A histidine stands out in the binding site on this asterid chaperone protein DnaJ, projecting from a loop in an otherwise helical surface. It belongs to the conserved His-Pro-Asp motif through which J-domains stimulate Hsp70.

Target sequence: MGVDYYKILQVDRSAKDDDLKKAYRKLAMKWHPDKNPNNKKEAEAKFKQISEAYDVLSDPQRGRFMISSARKV

Starting minibinder, 83 residues: SKEREKILDKIVDRALDVLFDLVKDDIKKDEFESEDSSLKELELLFDLYLEVNVKIPINKEEKARMKKKLREKFIERYKKVKQ

Predicted complex (target, then binder):
Amino acid sequence: MGVDYYKILQVDRSAKDDDLKKAYRKLAMKWHPDKNPNNKKEAEAKFKQISEAYDVLSDPQRGRFMISSARKV
Amino acid sequence: SKEREKILDKIVDRALDVLFDLVKDDIKKDEFESEDSSLKELELLFDLYLEVNVKIPINKEEKARMKKKLREKFIERYKKVKQ
């Protein structure tokens, strides 16, 4: 696996659904453009990474949805 | 236009589904101090949702209308969870 989504969300590999949701909300608030007025492009890129990581990890059949086969939205 | 408003409403409904799922467990556990504090977080998450998921330009007036609809529908779901 090339991308470490657990590292992107800053959670342990044993993270459960509730842990993933809380990590997503925490990082989304951290990278909100209101908190990052001088680097909005970087904040947007970080939020997109966080959103992808959450979408992949929140799938109950995570092991079967690799990047090439996943539909994000 | 009527077609554009239909698209914006669909975006609000999808955003609400995604964003409510993120916070509903904390609502059930009384982790939010109030309905107002959960609405504040919801609106910040909605800003980010639009930035990631929506490619069409949305002006400030449209965004304000969308946020109003989002808040109204969220409050309805919030109350159902608290029952």
């Amino acid at each position: 696996m090339g991308v470490d989504y657990y590292k992107i969300l800053q959670v342990d590999r044993s993270a459960k659904d509730d842990d993933l949701k809380k990590a997503y909300r925490k990082l989304a608030m951290k990278w909100h453009p209101d908190k990052n007025p001088n680097n909005k492009k970087e904040a947007e890129a970080k939020f997109k990474q966080i959103s992808e990581a959450y979408d992949v990890l929140s799938d109950p059949q995570r092991g079967r949805f690799m990047i090439s086969s996943a539909r994000k939205v | 236009s009527k077609e554009r408003e239909k698209i914006l409403d669909k975006i609000v409904d999808r955003a609400l589904d995604v964003l409510f799922d993120l916070v509903k467990d904390d609502i059930k556990k009384d982790e939010f101090e109030s309905e107002d504090s959960s609405l504040k977080e919801l609106e910040l998450l909605f800003d980010l949702y639009l930035e990631v998921n929506v490619k069409i330009p949305i002006n400030k007036e449209e965004k304000a209308r969308m946020k109003k609809k989002l808040r109204e529908k969220f409050i309805e779901r919030y109350k159902k969870v608290k029952q």

All structures and binding changes here are computed predictions, not measurements. Initially, binder helix 1 sets Leu22 against target Lys21, Tyr24, Arg25 and Tyr54, while helix 2 covers target Met29, His32 and Phe47. Each round mutates the best design so far, called the reference, which stays in place unless a variant outperforms it.

## Round 1: V23D

Due to V23D, the predicted interaction is severely undermined. Binder Val23, in helix 1, rests against target Arg25, and with aspartate there the complex cannot be modelled reliably. Although an acid could pair with arginine, this position seems to need nonpolar contact.

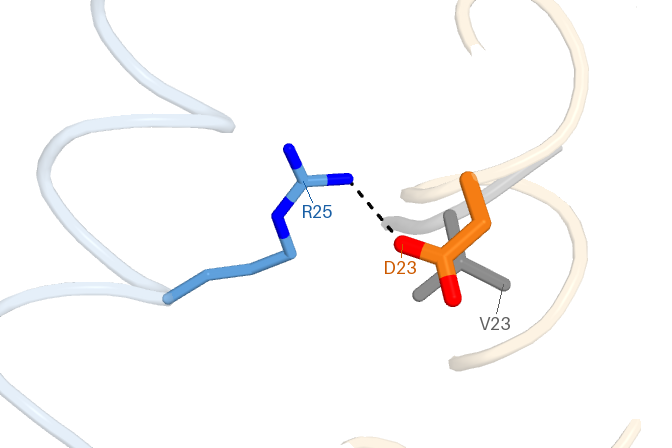
V23D beside target Arg25, with the old side chain gray, the new one orange and the target residue blue. Dashes in these pictures mark polar contacts in a single prediction; the description keeps to bonds found in a majority of the models.

## Round 2: L44M

If L44M is applied to the binder, binding is expected to go up. Binder Leu44, in helix 2, touches target Met29 and His32. Methionine keeps both contacts, reaches target Lys35 and adds a backbone hydrogen bond with His32. Its longer, flexible chain probably follows the loop better. This variant becomes the reference.

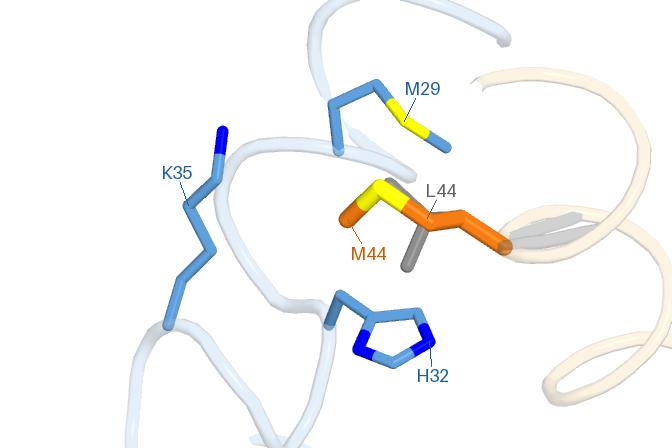
L44M with target Met29, His32 and Lys35, the old binder overlaid on the new pose.

## Round 3: D21F and L48E

D21F with L48E versus the reference: much weaker predicted binding. Binder Asp21 forms a salt bridge and a backbone hydrogen bond with target Lys21, while binder Leu48 lies against target Ala28, His32 and Phe47. The variant has no dependable placement. Losing the ion pair or burying a charge could each be responsible.

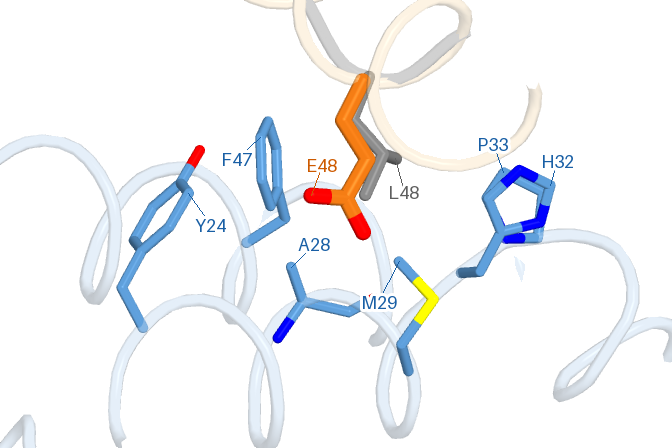
L48E overlaid on the earlier pose, near target Ala28, His32 and Phe47.

## Round 4: K29D and L48G

Against the target, the K29D/L48G variant is predicted to perform better than the reference. Binder Lys29 pairs with target Asp18 but sits near the like charge of target Lys22; aspartate makes no lasting contact. In helix 2, Gly48 gives up leucine's contacts and only grazes target Tyr24, Phe47 and Ser51.

The binder resettles: its Leu45 gains target Tyr24 and Arg25, and its Leu22 gains a backbone hydrogen bond with Arg25. Binder Asp47 and Glu51 escape the like charges of target Asp34 and Glu44, although binder Asp21 loses its backbone hydrogen bond. Removing bulk may permit this seating, but neither mutation is tested alone. Both are carried forward.

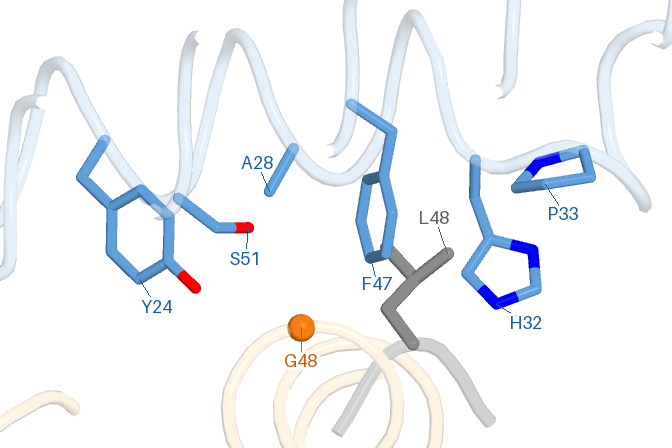
L48G among target Tyr24, Ala28, His32, Phe47 and Ser51.

## Round 5: L22W and M44L

Introducing L22W and M44L sharply lowers the binder's predicted affinity, leaving its placement uncertain. Tryptophan may be too large for the space binder Leu22 fills among target Lys21, Tyr24 and Tyr54. The reversion also removes the methionine that reaches target Lys35, so both may contribute.

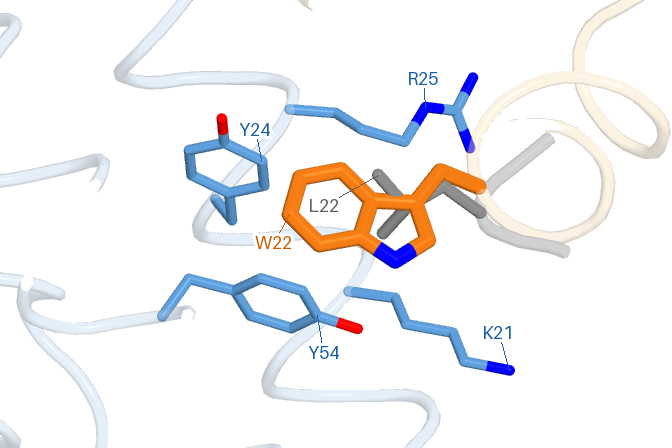
L22W overlaid on the earlier pose, with target Lys21, Tyr24, Arg25 and Tyr54.

## Round 6: E41G and M44W

Due to E41G and M44W, the modelled interaction is greatly weakened, and no trustworthy complex emerges. Binder Glu41, in helix 2, forms a salt bridge with target Arg25 and touches target Met29. Glycine removes that side chain and may loosen the helix, while tryptophan may crowd the target's His32 loop.

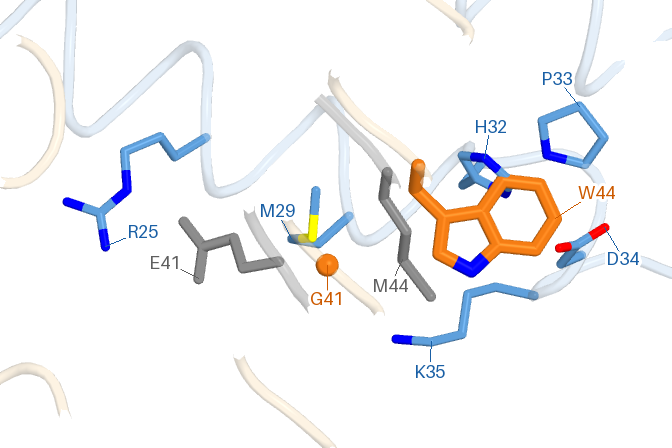
M44W and E41G overlaid on the earlier pose, near target Arg25, Met29, His32 and Lys35.

## Round 7: M44F and D47S

If M44F and D47S are applied, binding is expected to fall steeply. Binder Phe44 keeps target Met29 and His32 but trades Lys35 for Ala28 and Phe47. Binder Ser47 loses aspartate's hydrogen bond to target His32 and its contact with Phe47. The binder shifts, pulling its Val23 and Leu45 off target Arg25, so the ring's new contacts apparently cannot offset the losses.

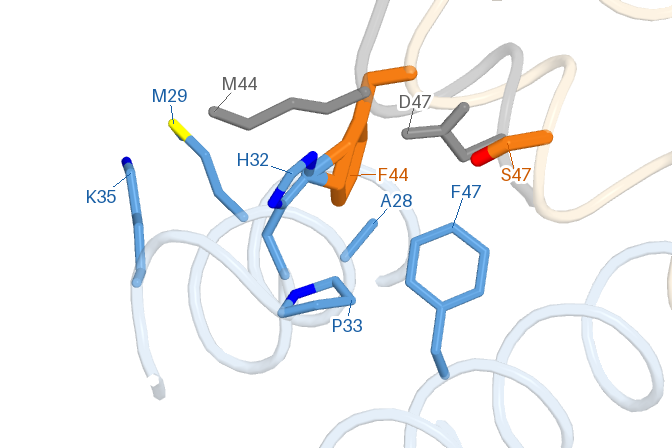
M44F and D47S with target Ala28, Met29, His32, Lys35 and Phe47.

## Round 8: V23M and V52A

V23M with V52A versus the reference: far weaker computed binding. Binder Met23 only brushes target Arg25. Binder Val52, in helix 2, spans target Ser51, Glu52 and Asp55, of which alanine keeps just Ser51. The shifted complex adds hydrogen bonds to target Lys72 and Asp55 but loses the one between binder Leu22 and target Arg25. The valines probably supply a closer fit.

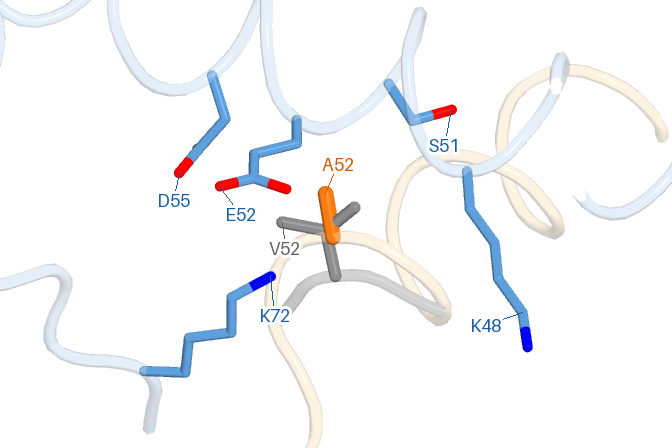
V52A with target Ser51, Glu52, Asp55 and Lys72.

## Round 9: D21Q and L22E

Against the target, the D21Q/L22E variant is predicted to perform far worse than the reference. Binder Gln21 loses the salt bridge to target Lys21. Binder Glu22 keeps target Tyr54 and pairs with Arg62, but leaves Tyr24, and binder Val23 loses target Arg25. The new ion pair seems a poor exchange for the old one and leucine's nonpolar surface.

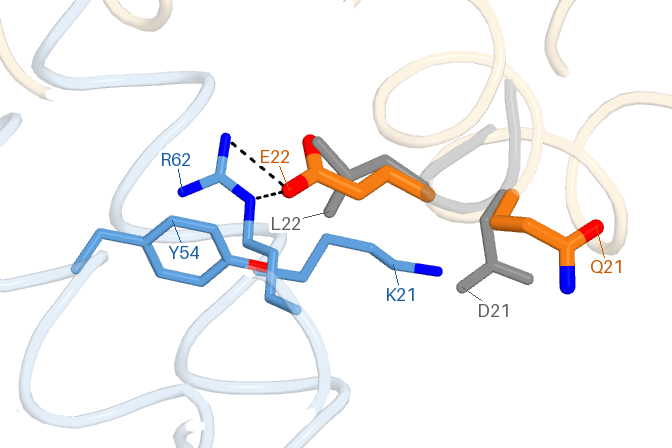
L22E and D21Q with target Lys21, Tyr54 and Arg62, the old binder overlaid on the new pose.

## Round 10: G48Y and E51T

Introducing G48Y and E51T greatly lowers predicted affinity. Binder Tyr48 hydrogen bonds to the backbone of target Ala28, Trp31 and His32 and also touches Pro33 and Phe47. Binder position 51 moves from target Lys48 to Glu44. As the binder shifts, its Met44, Leu45 and Asp47 lose target Lys35, Tyr24 and Phe47, respectively. Refilling position 48 plausibly displaces its neighbors, however well the ring itself fits.

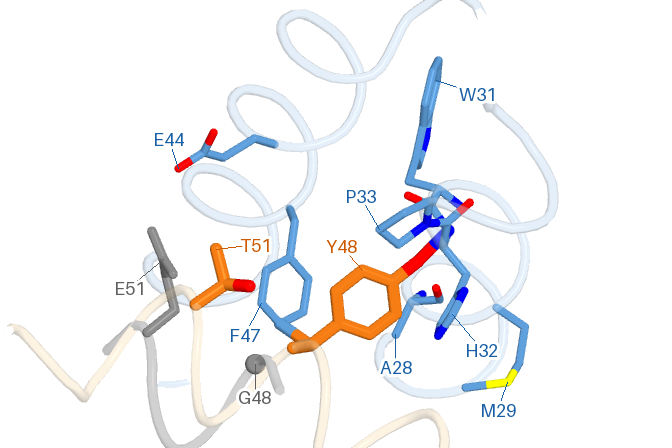
G48Y and E51T with target Ala28, Trp31, His32, Glu44 and Phe47.

## Round 11: D21Y and L22Q

Due to D21Y and L22Q, the computed interaction is badly undermined. The variant's binding mode is unresolved. Likely costs are the missing charge opposite target Lys21 and a polar amide where leucine meets target Tyr24 and Tyr54.

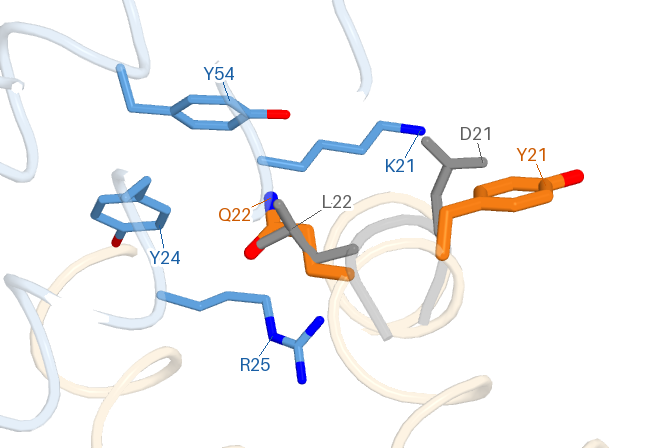
L22Q and D21Y overlaid on the earlier pose, with target Lys21, Tyr24, Arg25 and Tyr54.

## Round 12: L45I

If L45I is applied, binding is expected to drop sharply. Binder Leu45 lies against target Tyr24, Arg25 and Met29, and its isomer yields no reliable complex. Isoleucine branches nearer the backbone, which suggests that shape matters here beyond hydrophobicity.

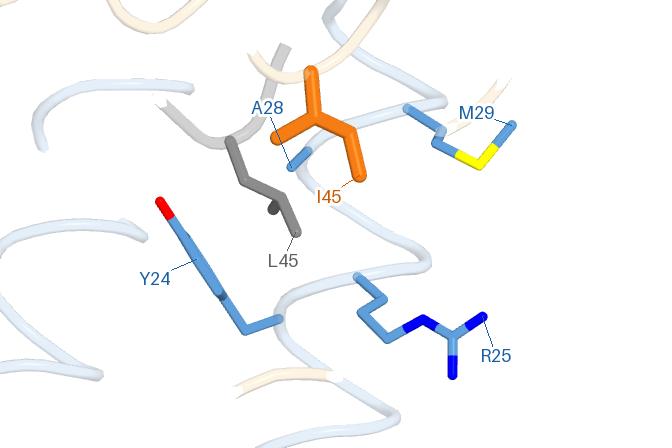
L45I with target Tyr24, Arg25, Ala28 and Met29.

## Round 13: E41D and D47N

E41D with D47N versus the reference: much weaker predicted binding, with no settled arrangement. The shorter acid at binder position 41 may not reach target Arg25, and an amide at position 47 may alter the hydrogen bond to target His32. These effects cannot be separated.

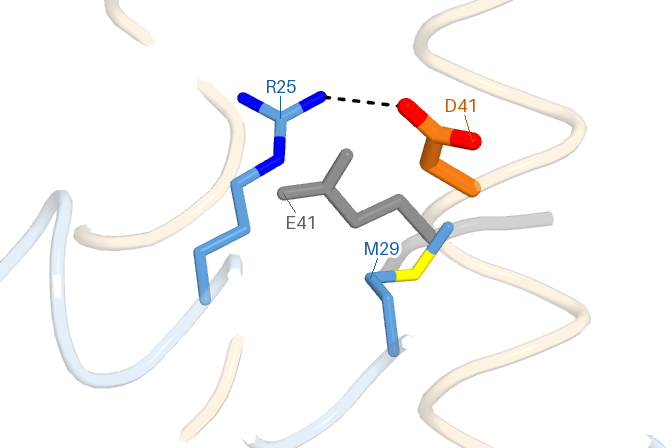
E41D with target Arg25 and Met29.

## Round 14: E41W and M44L

Against the target, the E41W/M44L variant is modelled as far worse than the reference and cannot be placed with confidence. Tryptophan cannot replace glutamate's salt bridge to target Arg25, and leucine at binder position 44 is already the poorer option in round 2.

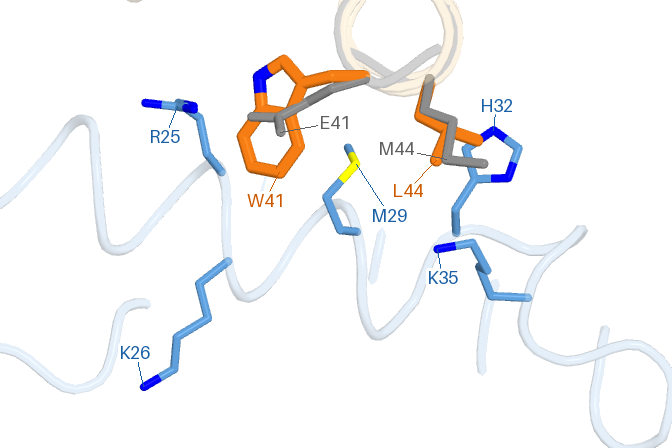
E41W and M44L overlaid on the earlier pose, near target Arg25, Met29, His32 and Lys35.

## Round 15: D25A and D47P

Introducing D25A and D47P steeply lowers expected affinity, and the bound geometry becomes uncertain. Alanine should relieve repulsion between binder Asp25 and target Asp18. Proline, however, removes the side chain that bonds to target His32 and probably distorts helix 2, which could mask any benefit.

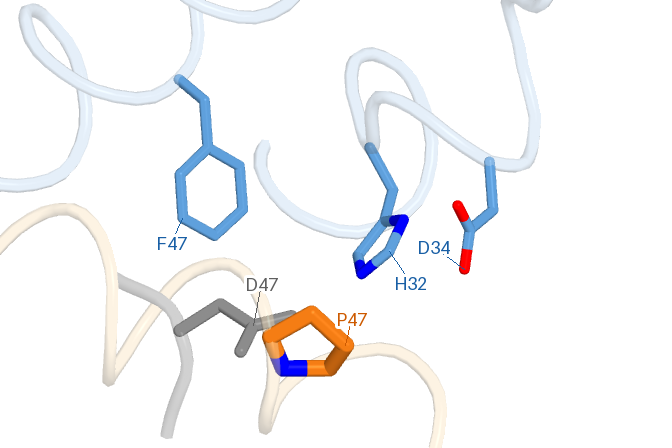
D47P with target His32, Asp34 and Phe47.

## Round 16: L45M and V52A

Due to L45M and V52A, the predicted interaction is heavily weakened, with no credible complex to inspect. Methionine may fit less snugly than leucine against target Tyr24, Arg25 and Met29, while alanine offers less surface around target Glu52. As in round 8, the share due to V52A is unknown.

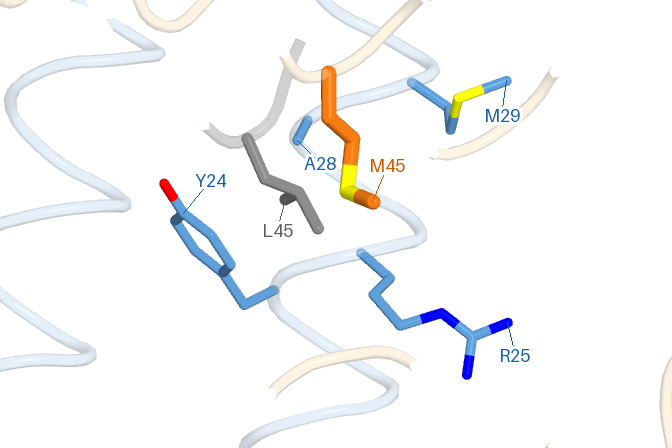
L45M with target Tyr24, Arg25, Ala28 and Met29.

## Round 17: L22F

If L22F is applied, binding is predicted to go far down. Binder Phe22 retains leucine's contacts and also leans on target Arg25. However, binder Asp21 loses its salt bridge to target Lys21, and binder Val23 loses Arg25. The larger ring appears to be accommodated at its neighbors' expense.

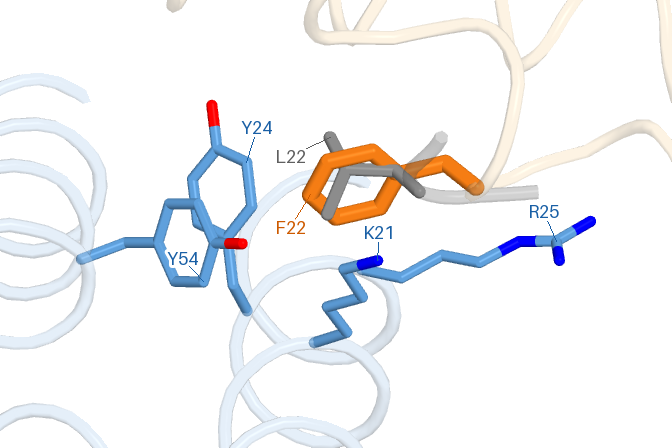
L22F with target Lys21, Tyr24, Arg25 and Tyr54.

## Round 18: E51I and K73L

E51I with K73L versus the reference: stronger predicted binding. Binder Ile51 keeps glutamate's contact with target Lys48 and adds target Phe47, extending the nonpolar face of helix 2. Binder position 73, in helix 3, makes no persistent target contact before or after. Isoleucine is thus the likelier contributor, although no variant isolates it. Both mutations are kept.

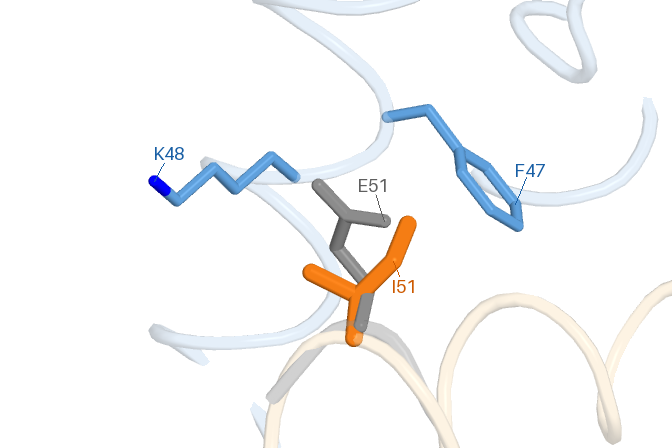
E51I with target Phe47 and Lys48.

## What the predictions favor

The best design is the round 18 variant, which carries K29D, L44M, L48G, E51I and K73L. Its interface is modelled confidently, and it is predicted to bind far better than the starting design.

Final sequence: SKEREKILDKIVDRALDVLFDLVKDDIKDDEFESEDSSLKELEMLFDGYLIVNVKIPINKEEKARMKKKLRELFIERYKKVKQ

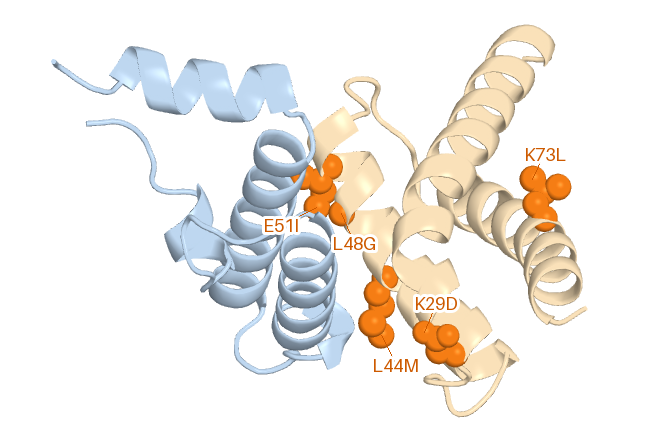
The final complex, with the target pale blue, the binder pale orange and side chains that differ from the start as orange spheres.

The predictions favor closely fitted aliphatic side chains on two binder helices. Binder Leu22, Val23 and Leu45 cover the patch formed by target Tyr24, Arg25, Met29 and Tyr54. The binder's flexible Met44 follows the target's His32 loop, and its Ile51 and Val52 cover the target helix from Phe47 to Asp55. Glycine at binder position 48, adopted together with Asp29, appears to leave room for this arrangement.

Acidic binder residues complete the interface: Asp21 pairs with target Lys21, Asp26 and Glu41 with target Arg25, and Asp47 hydrogen bonds to target His32.

The predictions disfavor aromatic bulk at binder positions 22, 44 and 48, polar replacements at 22 and 23, and even conservative changes at 41, 45 and 47, though much of this evidence comes from paired mutations. Added contacts seem to help only when the rest of the interface stays seated.